Designing a minibinder against an archaeal DUF424 protein

The target is a DUF424 domain-containing protein from unclassified Candidatus Micrarchaeota. The site is a strand near its C-terminus and the neighbouring surface. The 71-residue starting minibinder pairs its own first strand with that strand and rests its second and third helices alongside. All structures and outcomes here are computed, not measured.

Target sequence: MKTTSARSDDMYLKLHEQGKDRVIALCDRELLGGIFKQGQLCLDLKKHRSFYEGELCTEEEAMPKLEGFASINAVGKKSISFLKKAGLLKGLGILIQGVPHAQVYRVKI

Starting binder: QEEIIITFDYDPPKFLKHLTPKELKKIYKAFKKYLKPFKRKNPKPDDAQATLLEQMLKQLRKYIKKKEKKQ

Here is the predicted structure of the unmutated complex.
């Protein structure tokens, strides 16, 4: 099958179910296995590889998988951009050695 | 029940300062739940997620204490 999509930039997506909570991990394909540090913040995608290394998804494939999330951890410009398009994030995340990281939480109050 | 979306920035979300102590305690409890897996591991994870959650918990405790002091 031939694809011509400009959205061929894949992300790793892993769904973790903690009881009834759906925890989603998103990571740009090229960042997995990297270690990024700035100040007191450490984004260790080598130590935490199993949290992020799920299925490779296009944005189209990933969008329905966000349904019902309790939290999302996202790493990288592509993953952040995807969450902004989904209406779940307005900023650029927190930069750690130039790599944006965002955490999104759904909280009942 | 109302649901809100909380994202982490360099600055804590300003709307947290205007919430009631009851609302802040619900948010605190939710974040404590999310931090719990990191606290059970030895050594404790020092990744950005755990650090930012701990910082948020400290801010929430501060806001709750400040608001209850005004009672």

Each variant makes swaps in the incumbent, the best binder so far, and is compared with it.

1. Would K26D+A48H count as affinity-maturing? No, predicted affinity erodes sharply, and the variant cannot be placed reliably. In the incumbent, K26 in helix 2 rests on target I109, and A48 in helix 3 makes a backbone hydrogen bond with target C42. Either the charge reversal or the bulkier ring could be responsible.

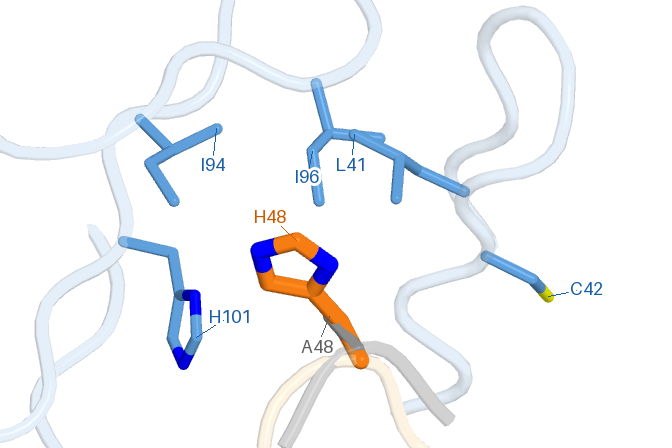
A48H near target L41, C42, I94, I96 and H101, with the old side chain gray, the new one orange and target residues blue. Each close-up shows one of several predicted models, with close polar atoms joined by dashes; a bond that most other predictions lack is treated as absent in the text.

2. Would K44D bind less well than the incumbent? No, about as well, by prediction. This loop lysine has no lasting contact, whereas aspartate forms a salt bridge with target K47. Binder Y34 meanwhile loses its hydrogen bond to the backbone of target A70, perhaps cancelling the gain. K44 stays.

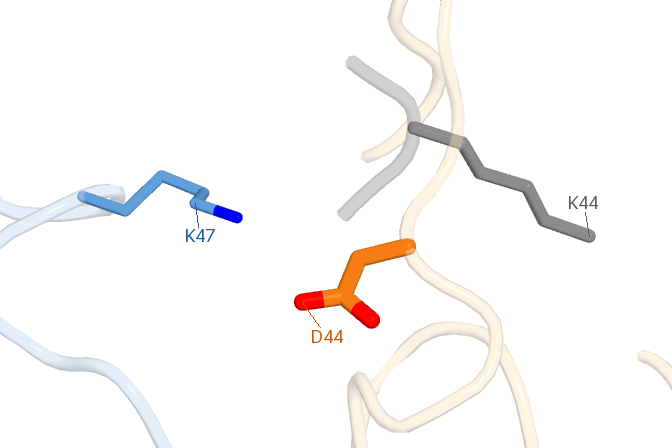
K44D near target K47, with the old binder overlaid on the new pose.

3. Would you keep Q1S or drop it? Keep it as the new incumbent; predicted binding improves. The N-terminal glutamine only grazes target I109, and serine grazes both K108 and I109. Binder A48 gains contact with target L43, while binder D47 stops packing against target H48. These small shifts offer no clear explanation.

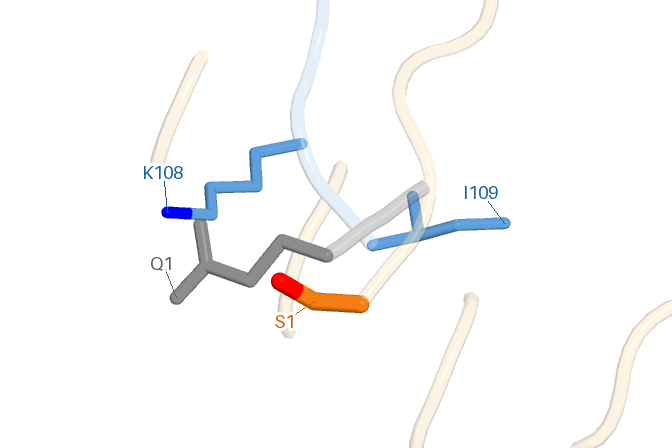
Q1S beside target K108 and I109.

4. What does I4W+F8M+D9G+Y10F do to the interaction? It loosens it in the prediction. Strand positions 4 and 8 keep their backbone bonds and packing partners. In the following loop, position 9 stays peripheral, while F10 settles against target K90 and G91. Tryptophan's bulk or glycine's flexibility may cost something, but the contacts single out neither.

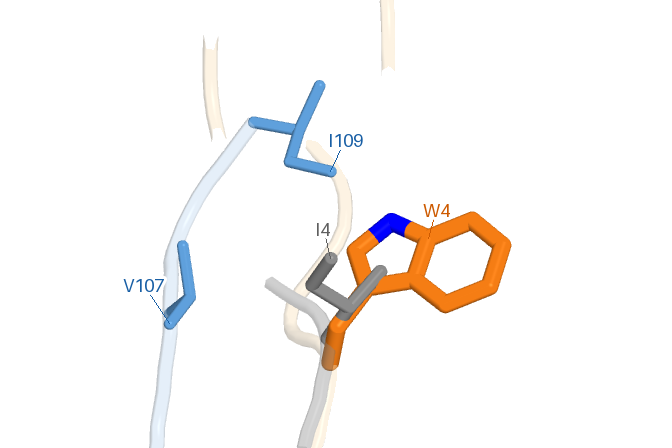
I4W beside target V107 and I109.

5. Is I5F a stronger binder, a weaker one, or no different? A weaker one, as modelled. Isoleucine on the binder's strand sits lightly against target F69, L88 and R106, among others, and phenylalanine packs against all three. The extra contact does not pay, possibly because a compact, β-branched residue suits this strand better.

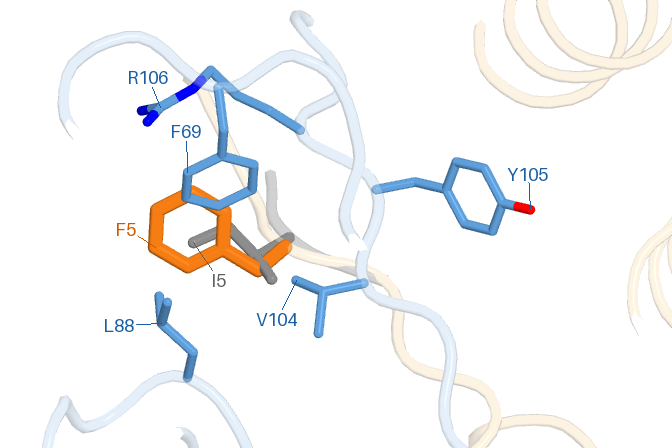
I5F among target F69, L88, V104, Y105 and R106.

6. If T7L+Y34K is introduced, what happens to binding? It is predicted to decrease greatly, with no trustworthy pose remaining. In the incumbent, strand residue T7 lies against target L89 and V104. Y34 in helix 2 packs against target S71 and Y105 and hydrogen-bonds to the A70 backbone. A branched strand residue and an aromatic ring disappear together, so either may matter.

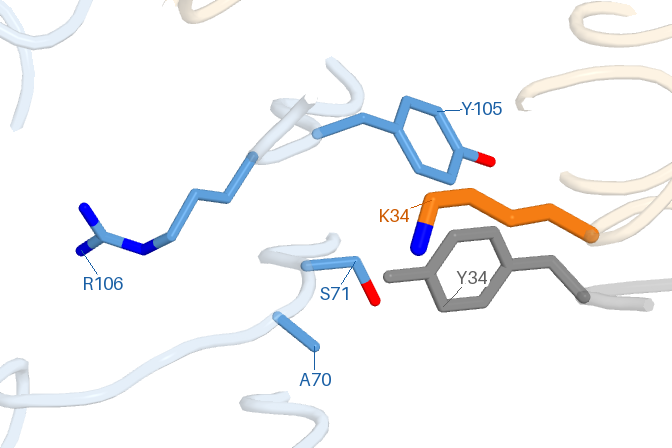
Y34K near target A70, S71, Y105 and R106.

7. Does I6M mature affinity? No, it erodes computed affinity. The strand keeps its backbone bond with target Y105, but methionine gives up isoleucine's packing against target V107. Binder Y34 also loses its bond to target A70. A flexible, unbranched chain seems to fill this spot less well.

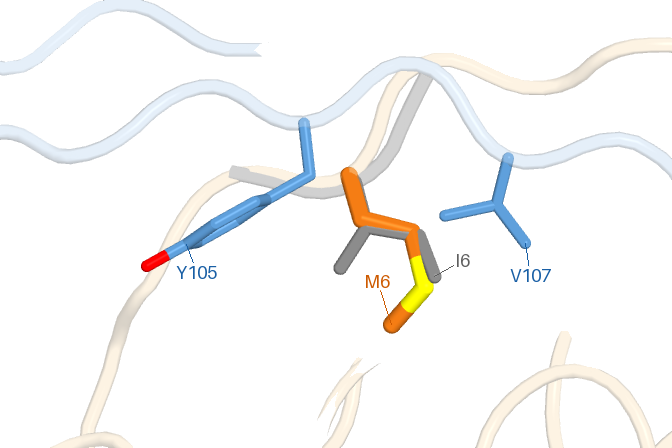
I6M beside target Y105 and V107.

8. Would I4V+D46A bind less well than the incumbent? No, it is expected to bind better, and becomes the incumbent. Valine preserves the strand's backbone bond and packs against target V107 as well as I109. Binder K26 gains a hydrogen bond to the backbone of target I109. Loop residue D46 surrenders contacts with target L43, H48 and Y52, leaving alanine just brushing C42. Removing a partly buried charge might help, but neither swap is tested alone.

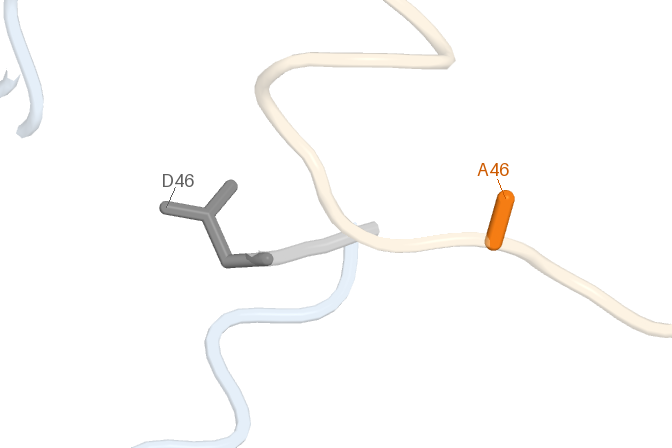
D46A, with the old binder overlaid on the new pose and no target residue near enough to draw.

9. Should E2I+V4S+A46Y+L53M be kept or dropped? Drop it; predicted binding suffers. I2 retains its backbone bond, Y46 adds backbone bonds with target Q40 and C42, and position 53 in helix 3 moves from target Y105 to Q103. However, polar S4 loses valine's packing against target V107 and I109, and binder F8 no longer packs against target Q103 and Y105. Weaker packing along the strand may outweigh the new bonds.

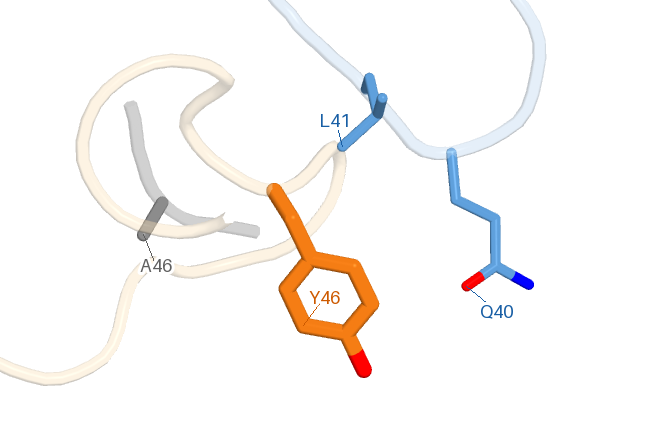
A46Y near target Q40 and L41.

10. What does K26G do to the interaction? It loosens the modelled interaction. Lysine both packs against target I109 and hydrogen-bonds to its backbone, whereas glycine merely skims target V107. The lost side chain probably matters, and glycine may also destabilize helix 2.

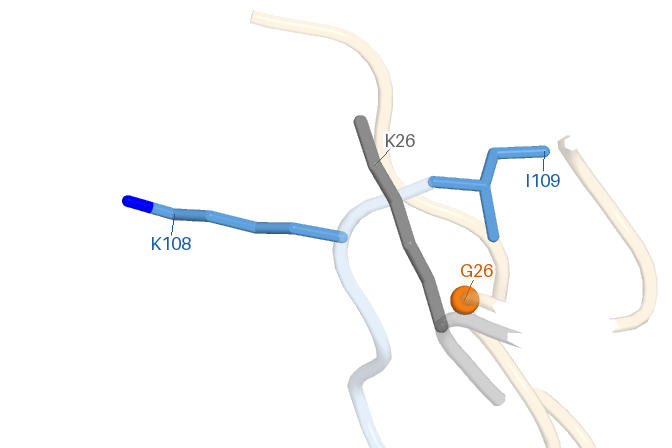
K26G near target K108 and I109.

11. Where does P43F belong: stronger binder, weaker binder or no change? A much weaker binder, by prediction. The loop proline has no persistent contact, while phenylalanine reaches target F51, and binder Q49 regains packing against target N73. These gains do not explain the fall. Proline may be needed to shape the loop leading into helix 3.

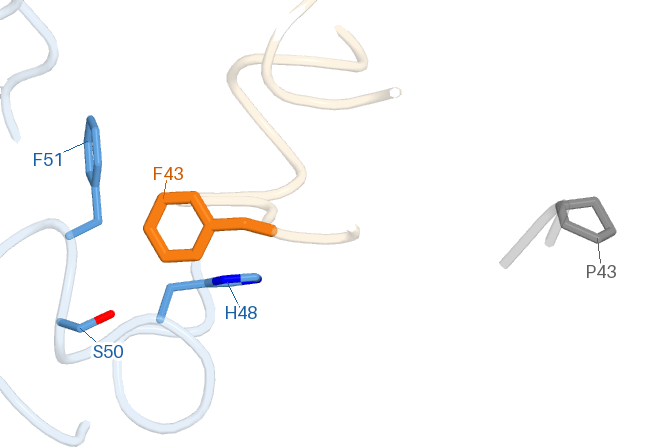
P43F near target H48, S50 and F51, with the old binder overlaid on the new pose.

12. What happens to binding with E2R+F8I+K33R+Y34F? Predicted binding increases, and the incumbent takes on all four swaps. R2 adds packing against target I109 to the existing backbone bond, and I8 keeps phenylalanine's contacts with target Q103 and Y105. In helix 2, R33 preserves the salt bridge with target D21, and F34 stays against target Y105 while leaving S71. Binder Q49 also recovers packing against target N73. The main contacts survive, though no single swap can claim the gain.

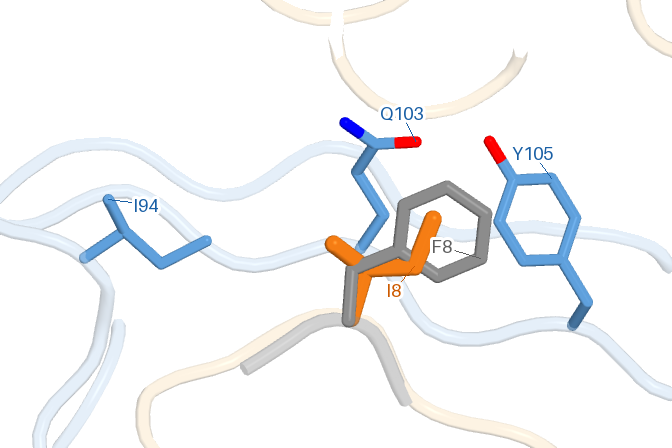
F8I beside target I94, Q103 and Y105.

13. Is I5D+E23V+T51N+L53Y an affinity-maturing change? No, predicted affinity erodes badly, and the pose shifts. V23 still touches target I109, N51 still touches target L41, and Y53 trades packing on target Y105 for hydrogen bonds to N73 and Q103. D5 abandons target F69 and forms a salt bridge with R106, while binder E3 loses its own bridge to that arginine. Charge at a hydrophobic strand position is one plausible cause.

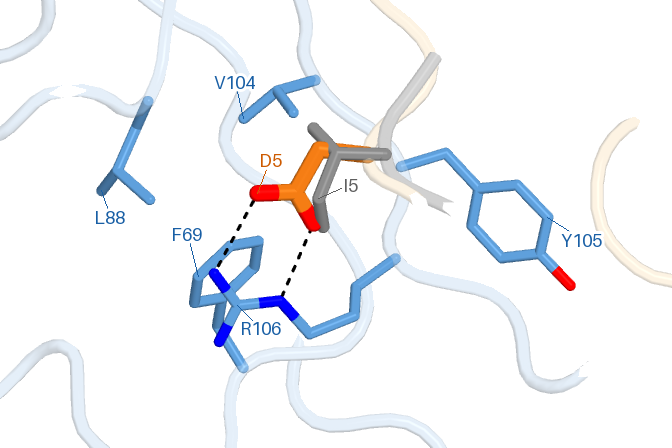
I5D among target F69, L88, V104, Y105 and R106.

14. Would R2E+I27L+Q49W+L52F bind less well than the incumbent? Yes, far less well in the prediction. E2 loses packing against target I109, and L27 in helix 2 adds target V107. In helix 3, W49 loses glutamine's hydrogen bonds to target N73 and Y105 but spreads across L43, L45, H48 and Y52, while F52 adds target H101. Binder I5, T7 and I8 each lose a packing partner, suggesting that the larger rings disturb the strand's fit.

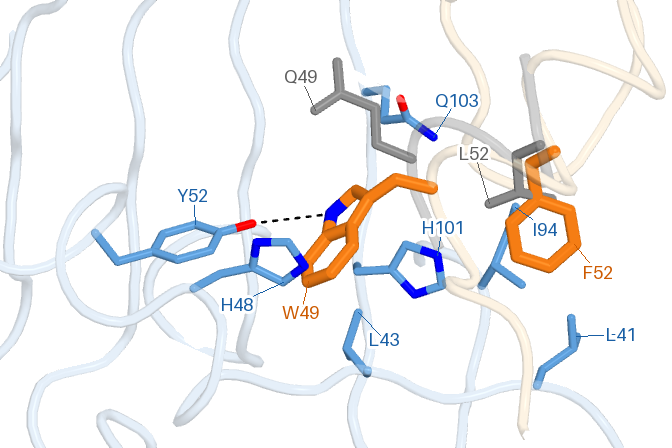
Q49W+L52F among target L41, L43, H48, Y52, I94, H101 and Q103.

15. Keep I8V+Y10R+I27M+R33I, or drop it? Drop it; computed binding suffers. V8 holds the same strand contacts, R10 packs against target I94, and M27 adds target V107. However, I33 cannot form arginine's salt bridge with target D21, and binder Q49 loses its bond to target Y105. Those polar losses may contribute.

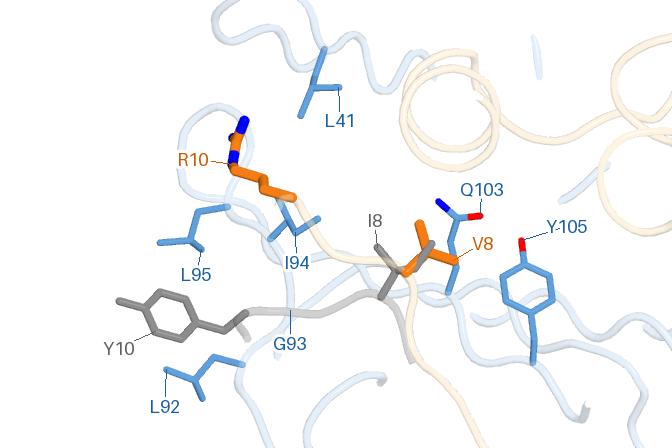
I8V+Y10R near target L41, L92, G93, I94, L95, Q103 and Y105.

16. What does R2Y+T7I+I8Q+A48M do to the interaction? It is predicted to loosen it. Y2 keeps arginine's contacts, but I7 loses packing against target V104, and Q8 against target Q103. M48 leaves target L41 and L43 for I94, I96 and H101, and binder residues 43 to 45 lose their contacts. The longer side chain may displace this loop, although the strand swaps could equally be responsible.

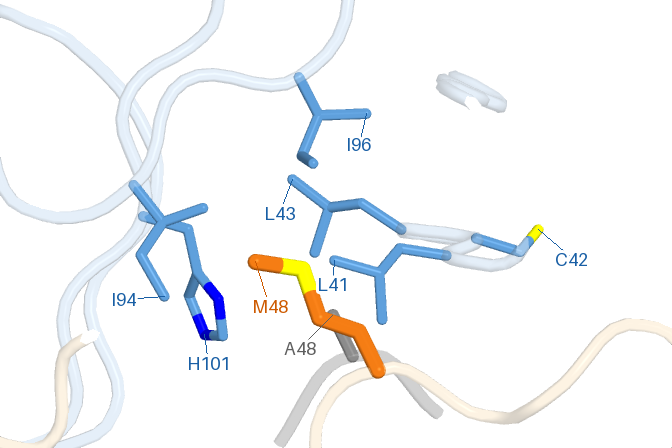
A48M among target L41, C42, L43, I94, I96 and H101.

The best design overall is variant 12, carrying Q1S+E2R+I4V+F8I+K33R+Y34F+D46A. Its interface is modelled with confidence, and it is predicted to bind far better than the start.

Final binder: SREVIITIDYDPPKFLKHLTPKELKKIYKAFKRFLKPFKRKNPKPADAQATLLEQMLKQLRKYIKKKEKKQ

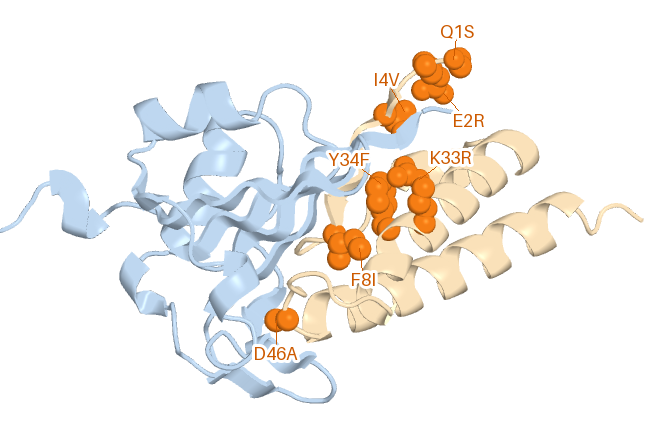
The final complex, with the target pale blue, the binder pale orange and side chains that differ from the start as orange spheres.

What does this target want from a binder? The predictions favor a strand whose positions 2, 4, 6 and 8 make backbone bonds with target I109, V107, Y105 and Q103. Compact, β-branched side chains suit positions 4 to 8. In helix 2, they favor lysine at 26 against target I109, a positive charge at 33 for target D21, and an aromatic ring at 34 against target Y105. Further along, they favor proline at 43, small residues at 46 and 48, glutamine at 49 for target N73 and Y105, and leucine at 52 against target L41 and I94.

The single swaps argue against phenylalanine at 5 or 43, methionine at 6 and glycine at 26. Combined swaps suggest, less firmly, avoiding polar residues at 4, 5 and 8 and extra bulk in helix 3. Added contacts alone do not reliably improve predicted binding.